# Mutational analysis of a nanobody designed against a PadR family regulator

The target was a PadR family transcriptional regulator from Knoellia sinensis. The site spanned a pair of helices, the loop between them, and a neighboring pair of strands with their connecting loop.

Target sequence: MREDRQSQWLKGVLDLAVLAALSREESAYGYTLMASLGEFGFEGIKGGTIYPLLGRLEDEGLVKSEWVTGDAGPPRKYFWLTAAGRAELDAGRDGWRTFSQSMTTALEG

Starting nanobody (VHH, 114 residues): QVQLVESGGGLVQVGGSLRLSCVVSGSISSKYAIGWYRQAPGKRREMVADIDPGGIRYYAGSVKGRFTISRDNAKKTSYLQMNNVKPEDTGVYYCRLFSSPVYWGQGTQVTVSS

Structure prediction before any mutation:
């Protein structure tokens, strides 16, 4: 049984979608990012997927994070885009426009 | 169809106090966290405080000990009590509902003057 087509496509672009979500939220943690991705139509993305991705983006210098403490319970980590992250989002947006135009041309003939 | 309306902004002297309110209307569940953010000219909109449905409060380091967030679920309202305000507290304050989709208020201006 073959994996759903939309799920396969999402695997290739999720980092770009996360950068886009961060650009709209100003700062966020995994729960709110998952909510934003759902707003884009990308449902069912779990913490086990989103947090490792955020870690990679931070290691690459595209996002930063900060711990905030609560009056009870565990601390939370908030993320936001760096200047490099905004540049990567802009480049990714341009690349997507080119890619999607090529694909649309092929499908419409 | 959720609306958030902030109020209580205005001019306040350094060291003074101000209380902001955010009324949430429409169909809403008290199961969502509510947060306050602020934006000064030339800066990113930054988290100030949030309060989860269980009442646990989180604060940015720059306001901890000076600001208090609270919520009254019966009135569908969140409050941000701002004490001992400083010039760097100047900005537009927005409330936010941590739902899907995310909802923001229009913002209320706070200006701290000497």
């Amino acid at each position: 049984m073959r994996e759903d087509r939309q799920s396969q496509w999402l695997k290739g672009v999720l980092d770009l979608a996360v950068l886009a979500a961060l650009s709209r939220e100003e700062s966020a943690y995994g729960y709110t990012l998952m909510a934003s991705l759902g707003e884009f139509g990308f449902e069912g993305i779990k913490g086990g997927t989103i947090y490792p991705l955020l870690g990679r983006l931070e290691d690459e210098g595209l996002v930063k994070s900060e711990w905030v403490t609560g009056d009870a319970g565990p601390p939370r980590k908030y993320f936001w885009l760096t200047a490099a992250g905004r540049a990567e989002l802009d480049a990714g947006r341009d690349g997507w426009r080119t890619f999607s135009q090529s694909m649309t041309t092929a499908l419409e003939g | 169809q959720v609306q958030l309306v902030e109020s209580g902004g205005g001019l306040v002297q350094v060291g003074g106090s101000l209380r902001l309110s955010c009324v949430v209307s429409g169909s809403i569940s008290s199961k969502y966290a509510i947060g306050w953010y602020r934006q000064a000219p030339g800066k990113r909109r930054e988290m100030v405080a949030d309060i989860d449905p269980g009442g646990i409060r989180y604060y940015a380091g720059s306001v901890k000990g000076r600001f208090t967030i609270s919520r009254d679920n019966a009135k569908k309202t969140s409050y941000l009590q701002m004490n001992n305000v400083k010039p760097e507290d100047t900005g537009v304050y927005y409330c936010r509902l941590f739902s899907s989709p995310v909802y923001w208020g229009q913002g209320t201006q706070v200006t701290v003057s000497s």

Residues were numbered sequentially along each chain, not by an antibody convention. All structures and binding effects were computed rather than measured and, however plausible, remain predictions. The starting nanobody could not be placed reliably on the target. Each mutant was made from, and compared with, the best design up to that point, called the working design.

## 1. A33L/R96K

In predicted binding, A33L/R96K outperformed the starting nanobody and became the working design. The binder now adopted a defined pose. Its L33, in CDR1, packed against target Y29, while its K96, in CDR3, formed a salt bridge with target E25 and a hydrogen bond to the S27 backbone. Both side chains suited their partners chemically, but this mutant did not separate their contributions.

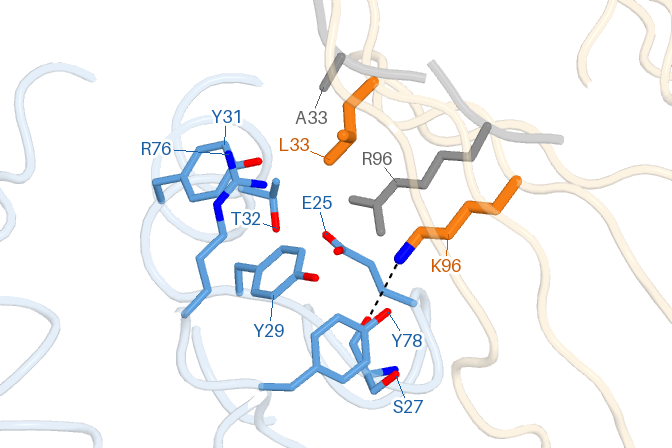
A33L/R96K, with old side chains in gray, new ones in orange and target residues, including E25, S27 and Y29, in blue. Only one of the repeated predictions is pictured each time, with dashes for its possible hydrogen bonds; some don't hold up in repeat predictions, and the text doesn't count them.

## 2. Y58R/S100A

The prediction for Y58R/S100A was that it might well bind less tightly than the working design. Binder Y58, in CDR2, had lain against target V68, T69, G70, P74, P75 and R76, hydrogen bonding to R76 and the P74 backbone. Binder S100, in CDR3, had rested on target E39. The mutant had no reliable pose, perhaps because an aromatic ring gave way to a positive charge beside target R76.

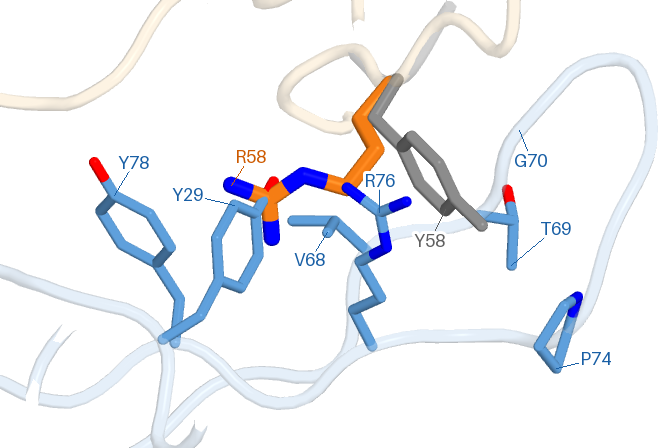
Y58R laid onto the earlier pose, near target V68, P74 and R76.

## 3. D50M/D52Q

With D50M/D52Q, the nanobody was expected to bind far less tightly. In its CDR2, D50 had packed against and hydrogen bonded to target Y29, and D52 had formed a salt bridge with target R76. Both replacements were neutral, and the loss of negative charge facing that arginine may explain why no dependable pose emerged.

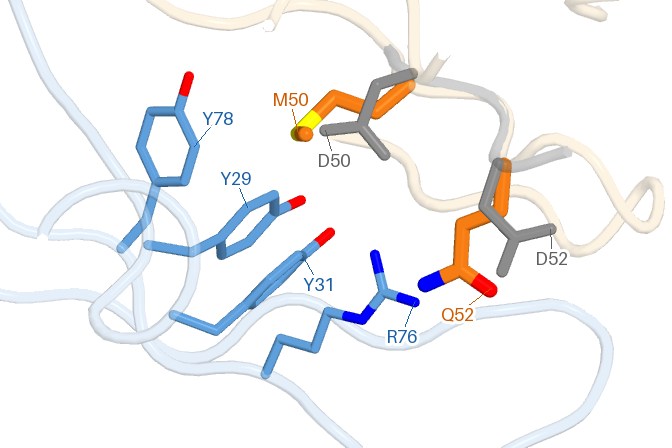
D50M/D52Q superimposed on the earlier pose, with target Y29, Y31, R76 and Y78.

## 4. K96R/F98L

In modelled binding, K96R/F98L fell far short of the working design, and its placement was uncertain. The mutant restored the original arginine where binder K96 had engaged target E25 and S27. It also removed the CDR3 phenyl ring that had lain on target T32. Either change could have been responsible.

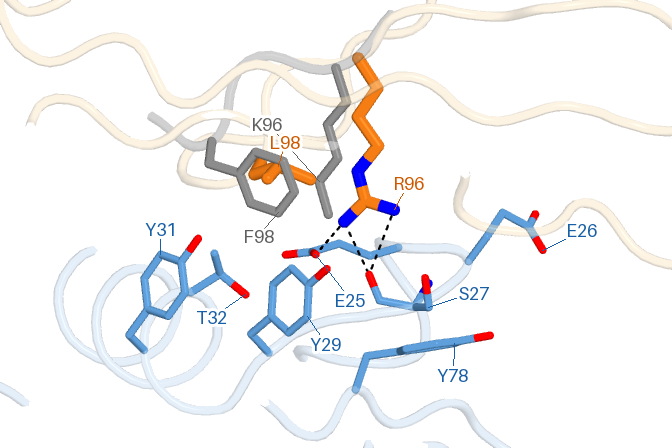
K96R/F98L beside target E25, S27 and T32.

## 5. D50T/D52W

D50T/D52W appeared likely, by prediction, to bind far less tightly than the working design. Threonine shortened the reach of binder position 50 toward target Y29, and the bulky, neutral tryptophan could not reproduce the salt bridge with target R76. No trustworthy pose was found, consistent with a need for small acidic residues here.

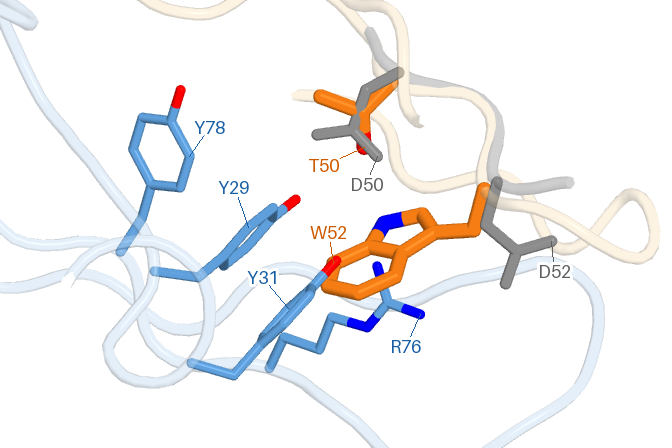
D50T/D52W placed on the earlier pose, facing target Y29 and R76.

## 6. Y58P/S100P

With Y58P/S100P, binding was expected to be far weaker, and the pose was undefined. Proline could not supply the broad surface that binder Y58 had presented to the target between V68 and R76. The other proline replaced the serine beside target E39, and either could also have distorted the binder's backbone.

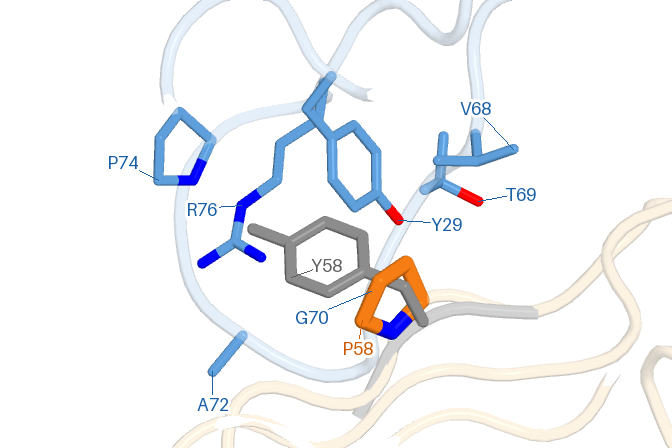
Y58P laid onto the earlier pose, near target V68, G70 and R76.

## 7. D50F/R57N

The computed binding of D50F/R57N underperformed that of the working design by a wide margin. Binder R57, in CDR2, had held target D71 through packing, a salt bridge and a hydrogen bond between backbones. Asparagine lacked the charge, while phenylalanine at binder position 50 could not hydrogen bond to target Y29. The mutant could not be positioned with confidence.

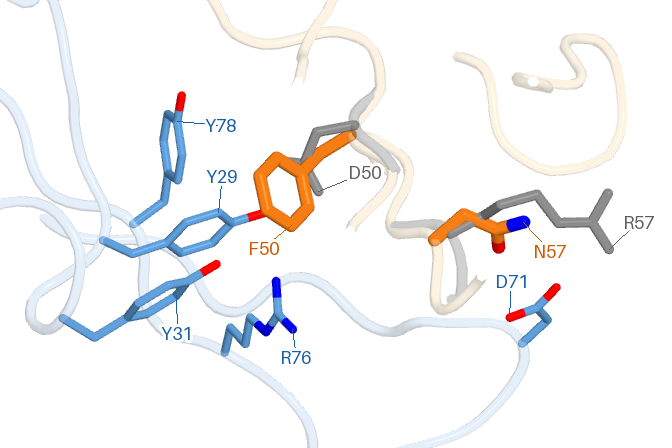
D50F/R57N superimposed on the earlier pose, with target Y29, D71 and R76.

## 8. P101G

Taken alone, P101G was predicted to bind far more tightly than the working design, and it was carried forward. This CDR3 position only grazed target E39 before and after, so its own contacts did not explain the gain.

Elsewhere, binder D50 left target Y29 for a salt bridge with R76, binder P53 settled on target Y31, and binder K96 packed against target E25. Binder Y58 lost touch with target P75. Replacing rigid proline with flexible glycine may have let the whole interface seat better.

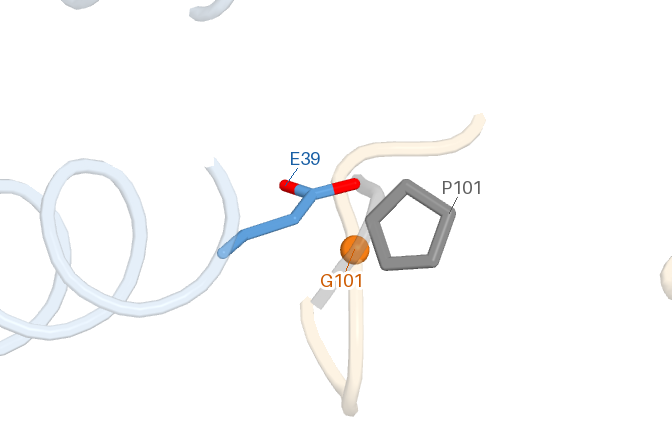
P101G next to target E39.

## 9. V102L

With V102L, the nanobody was expected to bind more tightly, and the mutation was kept. Valine at this CDR3 position had packed only against target E25, whereas the longer leucine also reached R24. It probably covered more of the hydrocarbon stems of these charged side chains.

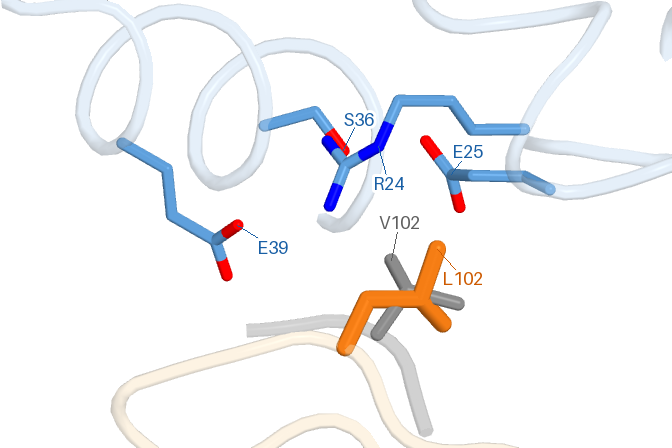
V102L with target R24, E25, S36 and E39.

## 10. L33Y/G54D

L33Y/G54D surpassed the working design in predicted binding, and both mutations were retained. Binder Y33 kept the packing against target Y29 and extended it to T32, while binder D54, in CDR2, made no persistent contact, like the glycine before it.

In the binder's framework, Y37 exchanged packing against target S27 for a hydrogen bond, and R44 lost its bond to that serine. Binder F98 no longer touched target E25. The larger ring at position 33 was the more evident explanation, although neither mutation was tested alone.

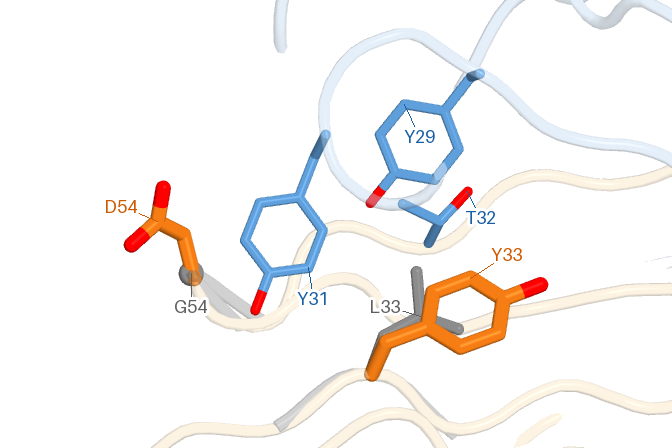
L33Y/G54D with target Y29, Y31 and T32.

## 11. L102Q

On its own, L102Q was modelled as binding far less tightly than the working design. The glutamine still lay against target E25 and hydrogen bonded to the R24 backbone, while its own backbone bonded to target E39. However, packing against R24 disappeared, as did a hydrogen bond from binder Y37 to target S27. The new polar contacts apparently did not compensate for the lost nonpolar surface.

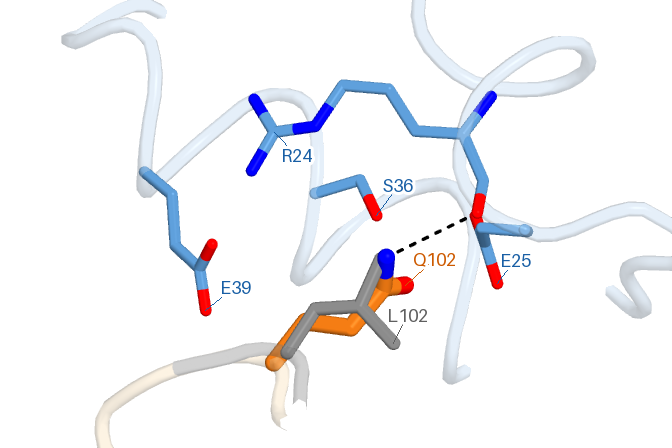
L102Q beside target R24, E25 and E39.

## 12. F98D

With F98D, the nanobody was expected to bind less tightly. Its F98 had covered target T32, A35 and S36 along one helix. Aspartate gave up that packing and brought a negative charge close to target E25, probably causing repulsion. A new backbone hydrogen bond between binder Y59 and target T69 did not offset this.

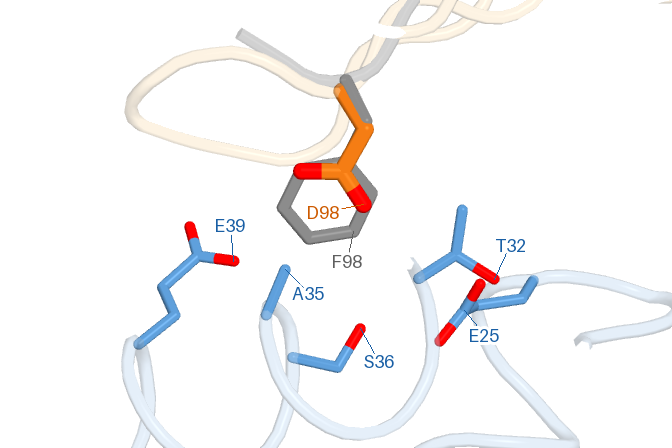
F98D among target E25, T32, A35 and S36.

## 13. K96R

In computed binding, K96R greatly underperformed the working design. Arginine preserved the hydrogen bonds to the backbones of target E25 and S27 but lost the salt bridge and packing with E25. Binder Y37 lost contacts with target E26 and S27, and binder P53 left target Y31, although binder R44 regained its bond to S27. Positive charge alone thus seemed insufficient, with the slimmer lysine probably fitting better.

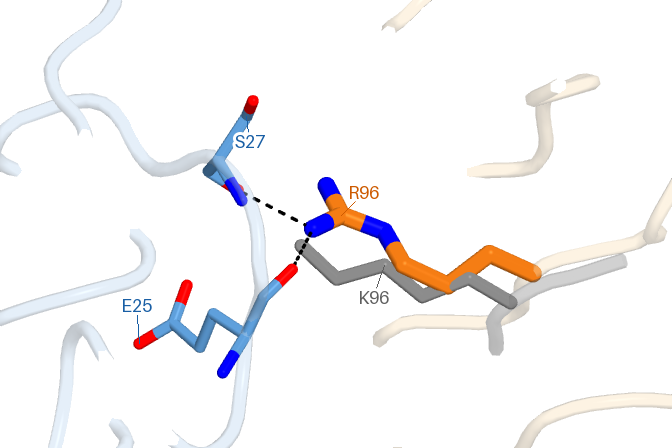
K96R facing target E25 and S27.

## 14. Y58V

The prediction for Y58V alone was that it might well bind less tightly than the working design. Valine still touched target V68, T69, G70 and R76 but had no hydroxyl for the P74 backbone. Binder R57 lost its backbone pairing with target D71, and binder Y37 lost a bond to target S27. New contacts from binder M47, I56 and Y59 did not compensate, suggesting that tyrosine's size and hydroxyl helped hold the target loop.

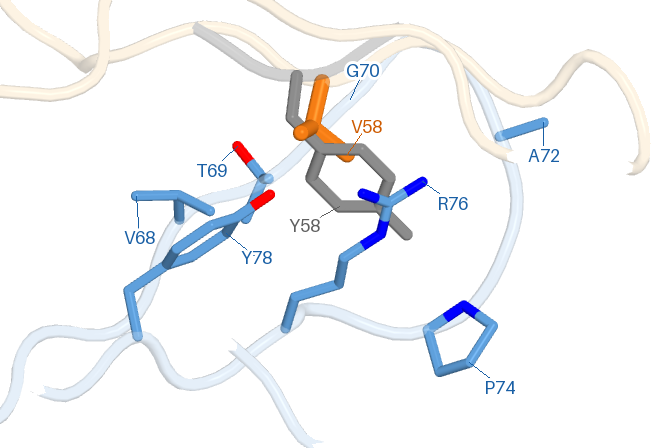
Y58V with target V68, T69, G70, P74 and R76.

## 15. L102V

With L102V, binding was expected to weaken. Returning to valine preserved packing against target E25 but forfeited R24, and binder Y37 lost a hydrogen bond to target S27. Binder Y59 and F98 gained contacts with target T69 and E25, respectively, yet leucine's extra reach appeared to matter more.

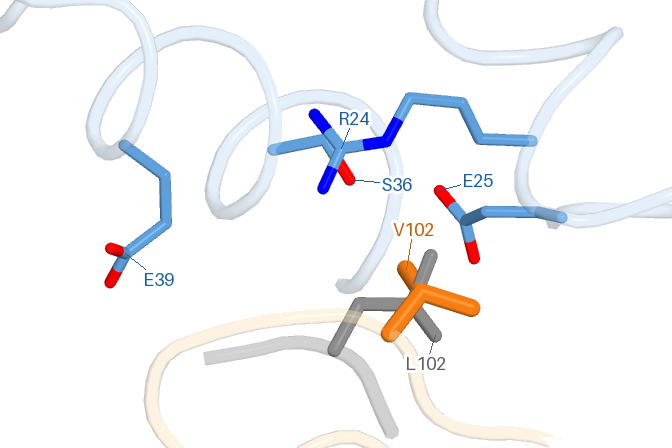
L102V near target R24 and E25.

## 16. D50R/G101A

The predicted binding of D50R/G101A lagged far behind that of the working design, and no credible pose remained. Binder D50 had formed a salt bridge with target R76 and a hydrogen bond with Y78, so arginine probably turned attraction into repulsion. Alanine at binder position 101, where glycine had only brushed target E39, may also have restricted CDR3.

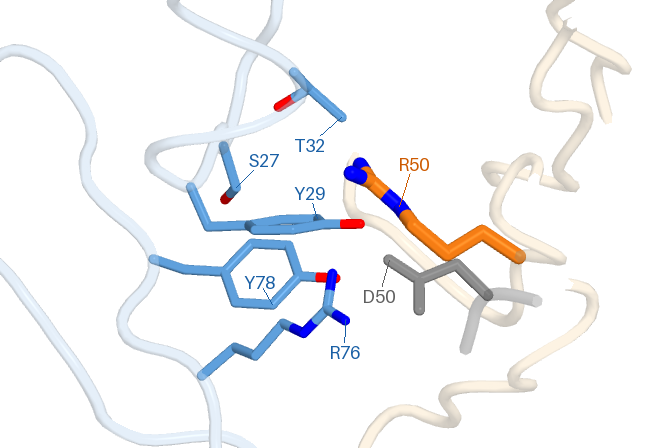
D50R beside target Y29, R76 and Y78.

## 17. D52Q/Y58Q

D52Q/Y58Q was computed to bind far less tightly than the working design. Binder Q52 packed against target Y29 and R76 without a salt bridge, and binder D50 lost its own bridge to R76. Binder Q58 hydrogen bonded to target R76 and Y78 but abandoned V68, T69 and P74. Although binder M47 and Y59 picked up V68 and T69, neutral amides seemed poor substitutes for charge pairing and aromatic packing.

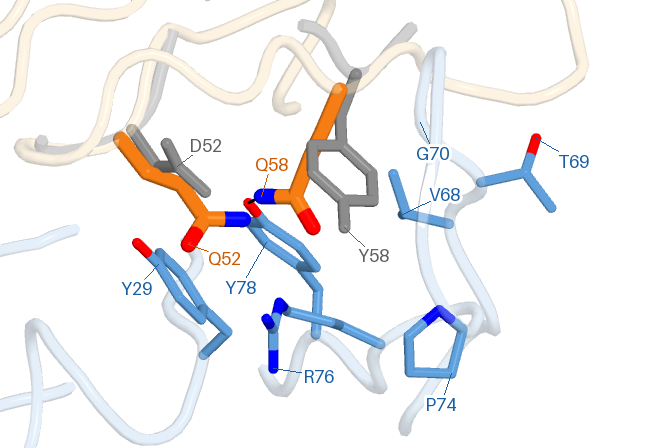
D52Q/Y58Q with target Y29, V68, G70, R76 and Y78.

## 18. Y59R

With Y59R, the nanobody was expected to bind about as tightly, and the mutation was not adopted. The CDR2 tyrosine had made only glancing contact with target V68 and T69. Arginine formed a salt bridge with target D71, but the binder's framework residue K64 lost its hydrogen bond to target T69. The gain and loss may have cancelled.

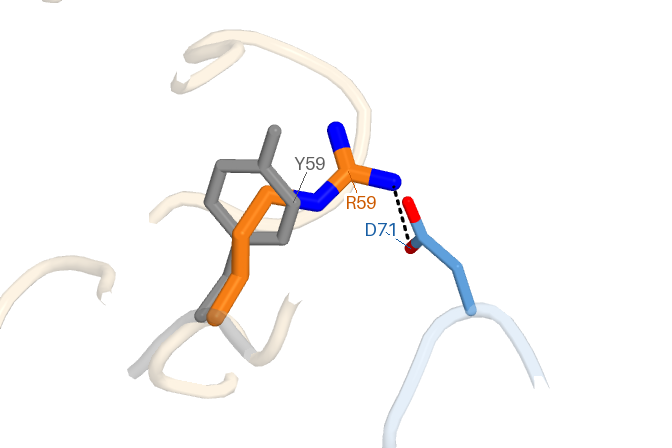
Y59R next to target D71.

## 19. K96H/F98Y

In modelled binding, K96H/F98Y fell far below the working design, with no reliable placement. Histidine, shorter and mostly neutral, was unlikely to reproduce the lysine's bonds to target E25 and S27. Tyrosine added a hydroxyl where binder F98 had lain on target T32, A35 and S36, but its separate effect was unknown.

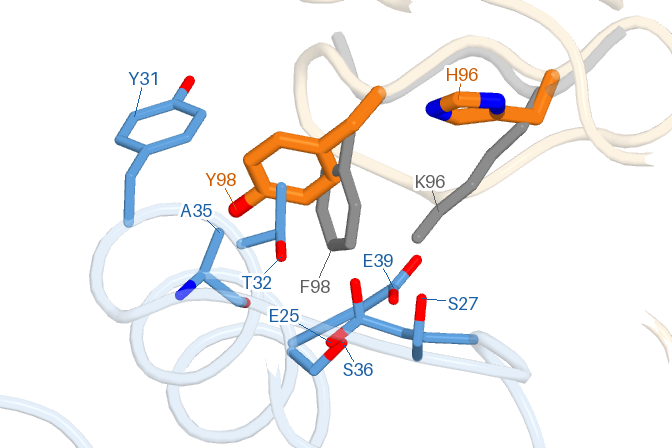
K96H/F98Y laid onto the earlier pose, with target E25, S27, T32, A35 and S36.

## The final design and the target's preferences

The best design was mutant 10, which carried A33Y/G54D/R96K/P101G/V102L relative to the start. It was predicted to bind far better than the starting nanobody, with a confidently modelled interface.

Final sequence: QVQLVESGGGLVQVGGSLRLSCVVSGSISSKYYIGWYRQAPGKRREMVADIDPDGIRYYAGSVKGRFTISRDNAKKTSYLQMNNVKPEDTGVYYCKLFSSGLYWGQGTQVTVSS

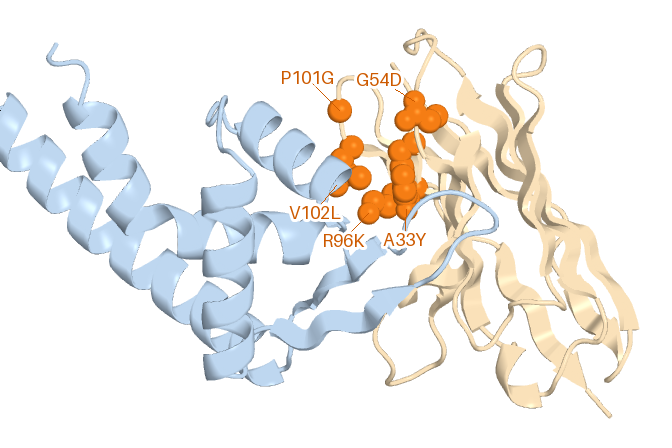
The final complex, with the target in pale blue, the binder in pale orange and side chains that differ from the start as orange spheres.

Along the target's helices, the predictions favored a binder with lysine at 96, pairing with target E25, and packing residues around it. These were tyrosine at 33 against target Y29 and T32, phenylalanine at 98 against T32, A35 and S36, and leucine at 102 against R24 and E25. Glycine was strongly preferred to proline at binder position 101, probably for its backbone freedom.

Along the target's strands and their loop, the predictions favored keeping aspartates at binder positions 50 and 52 facing target R76, and tyrosine at 58 across the loop. Binder R57 complemented target D71, although the evidence for it and the aspartates came only from double mutants. The binder's framework residues Y37, R44, R45, M47, K64 and W104 extended the interface.

The predictions argued against negative charge near target E25, neutral or positive replacements for the acids facing R76, arginine at binder position 96, and smaller or more polar side chains at 58, 98 and 102. An added hydrogen bond or salt bridge did not by itself ensure better predicted binding.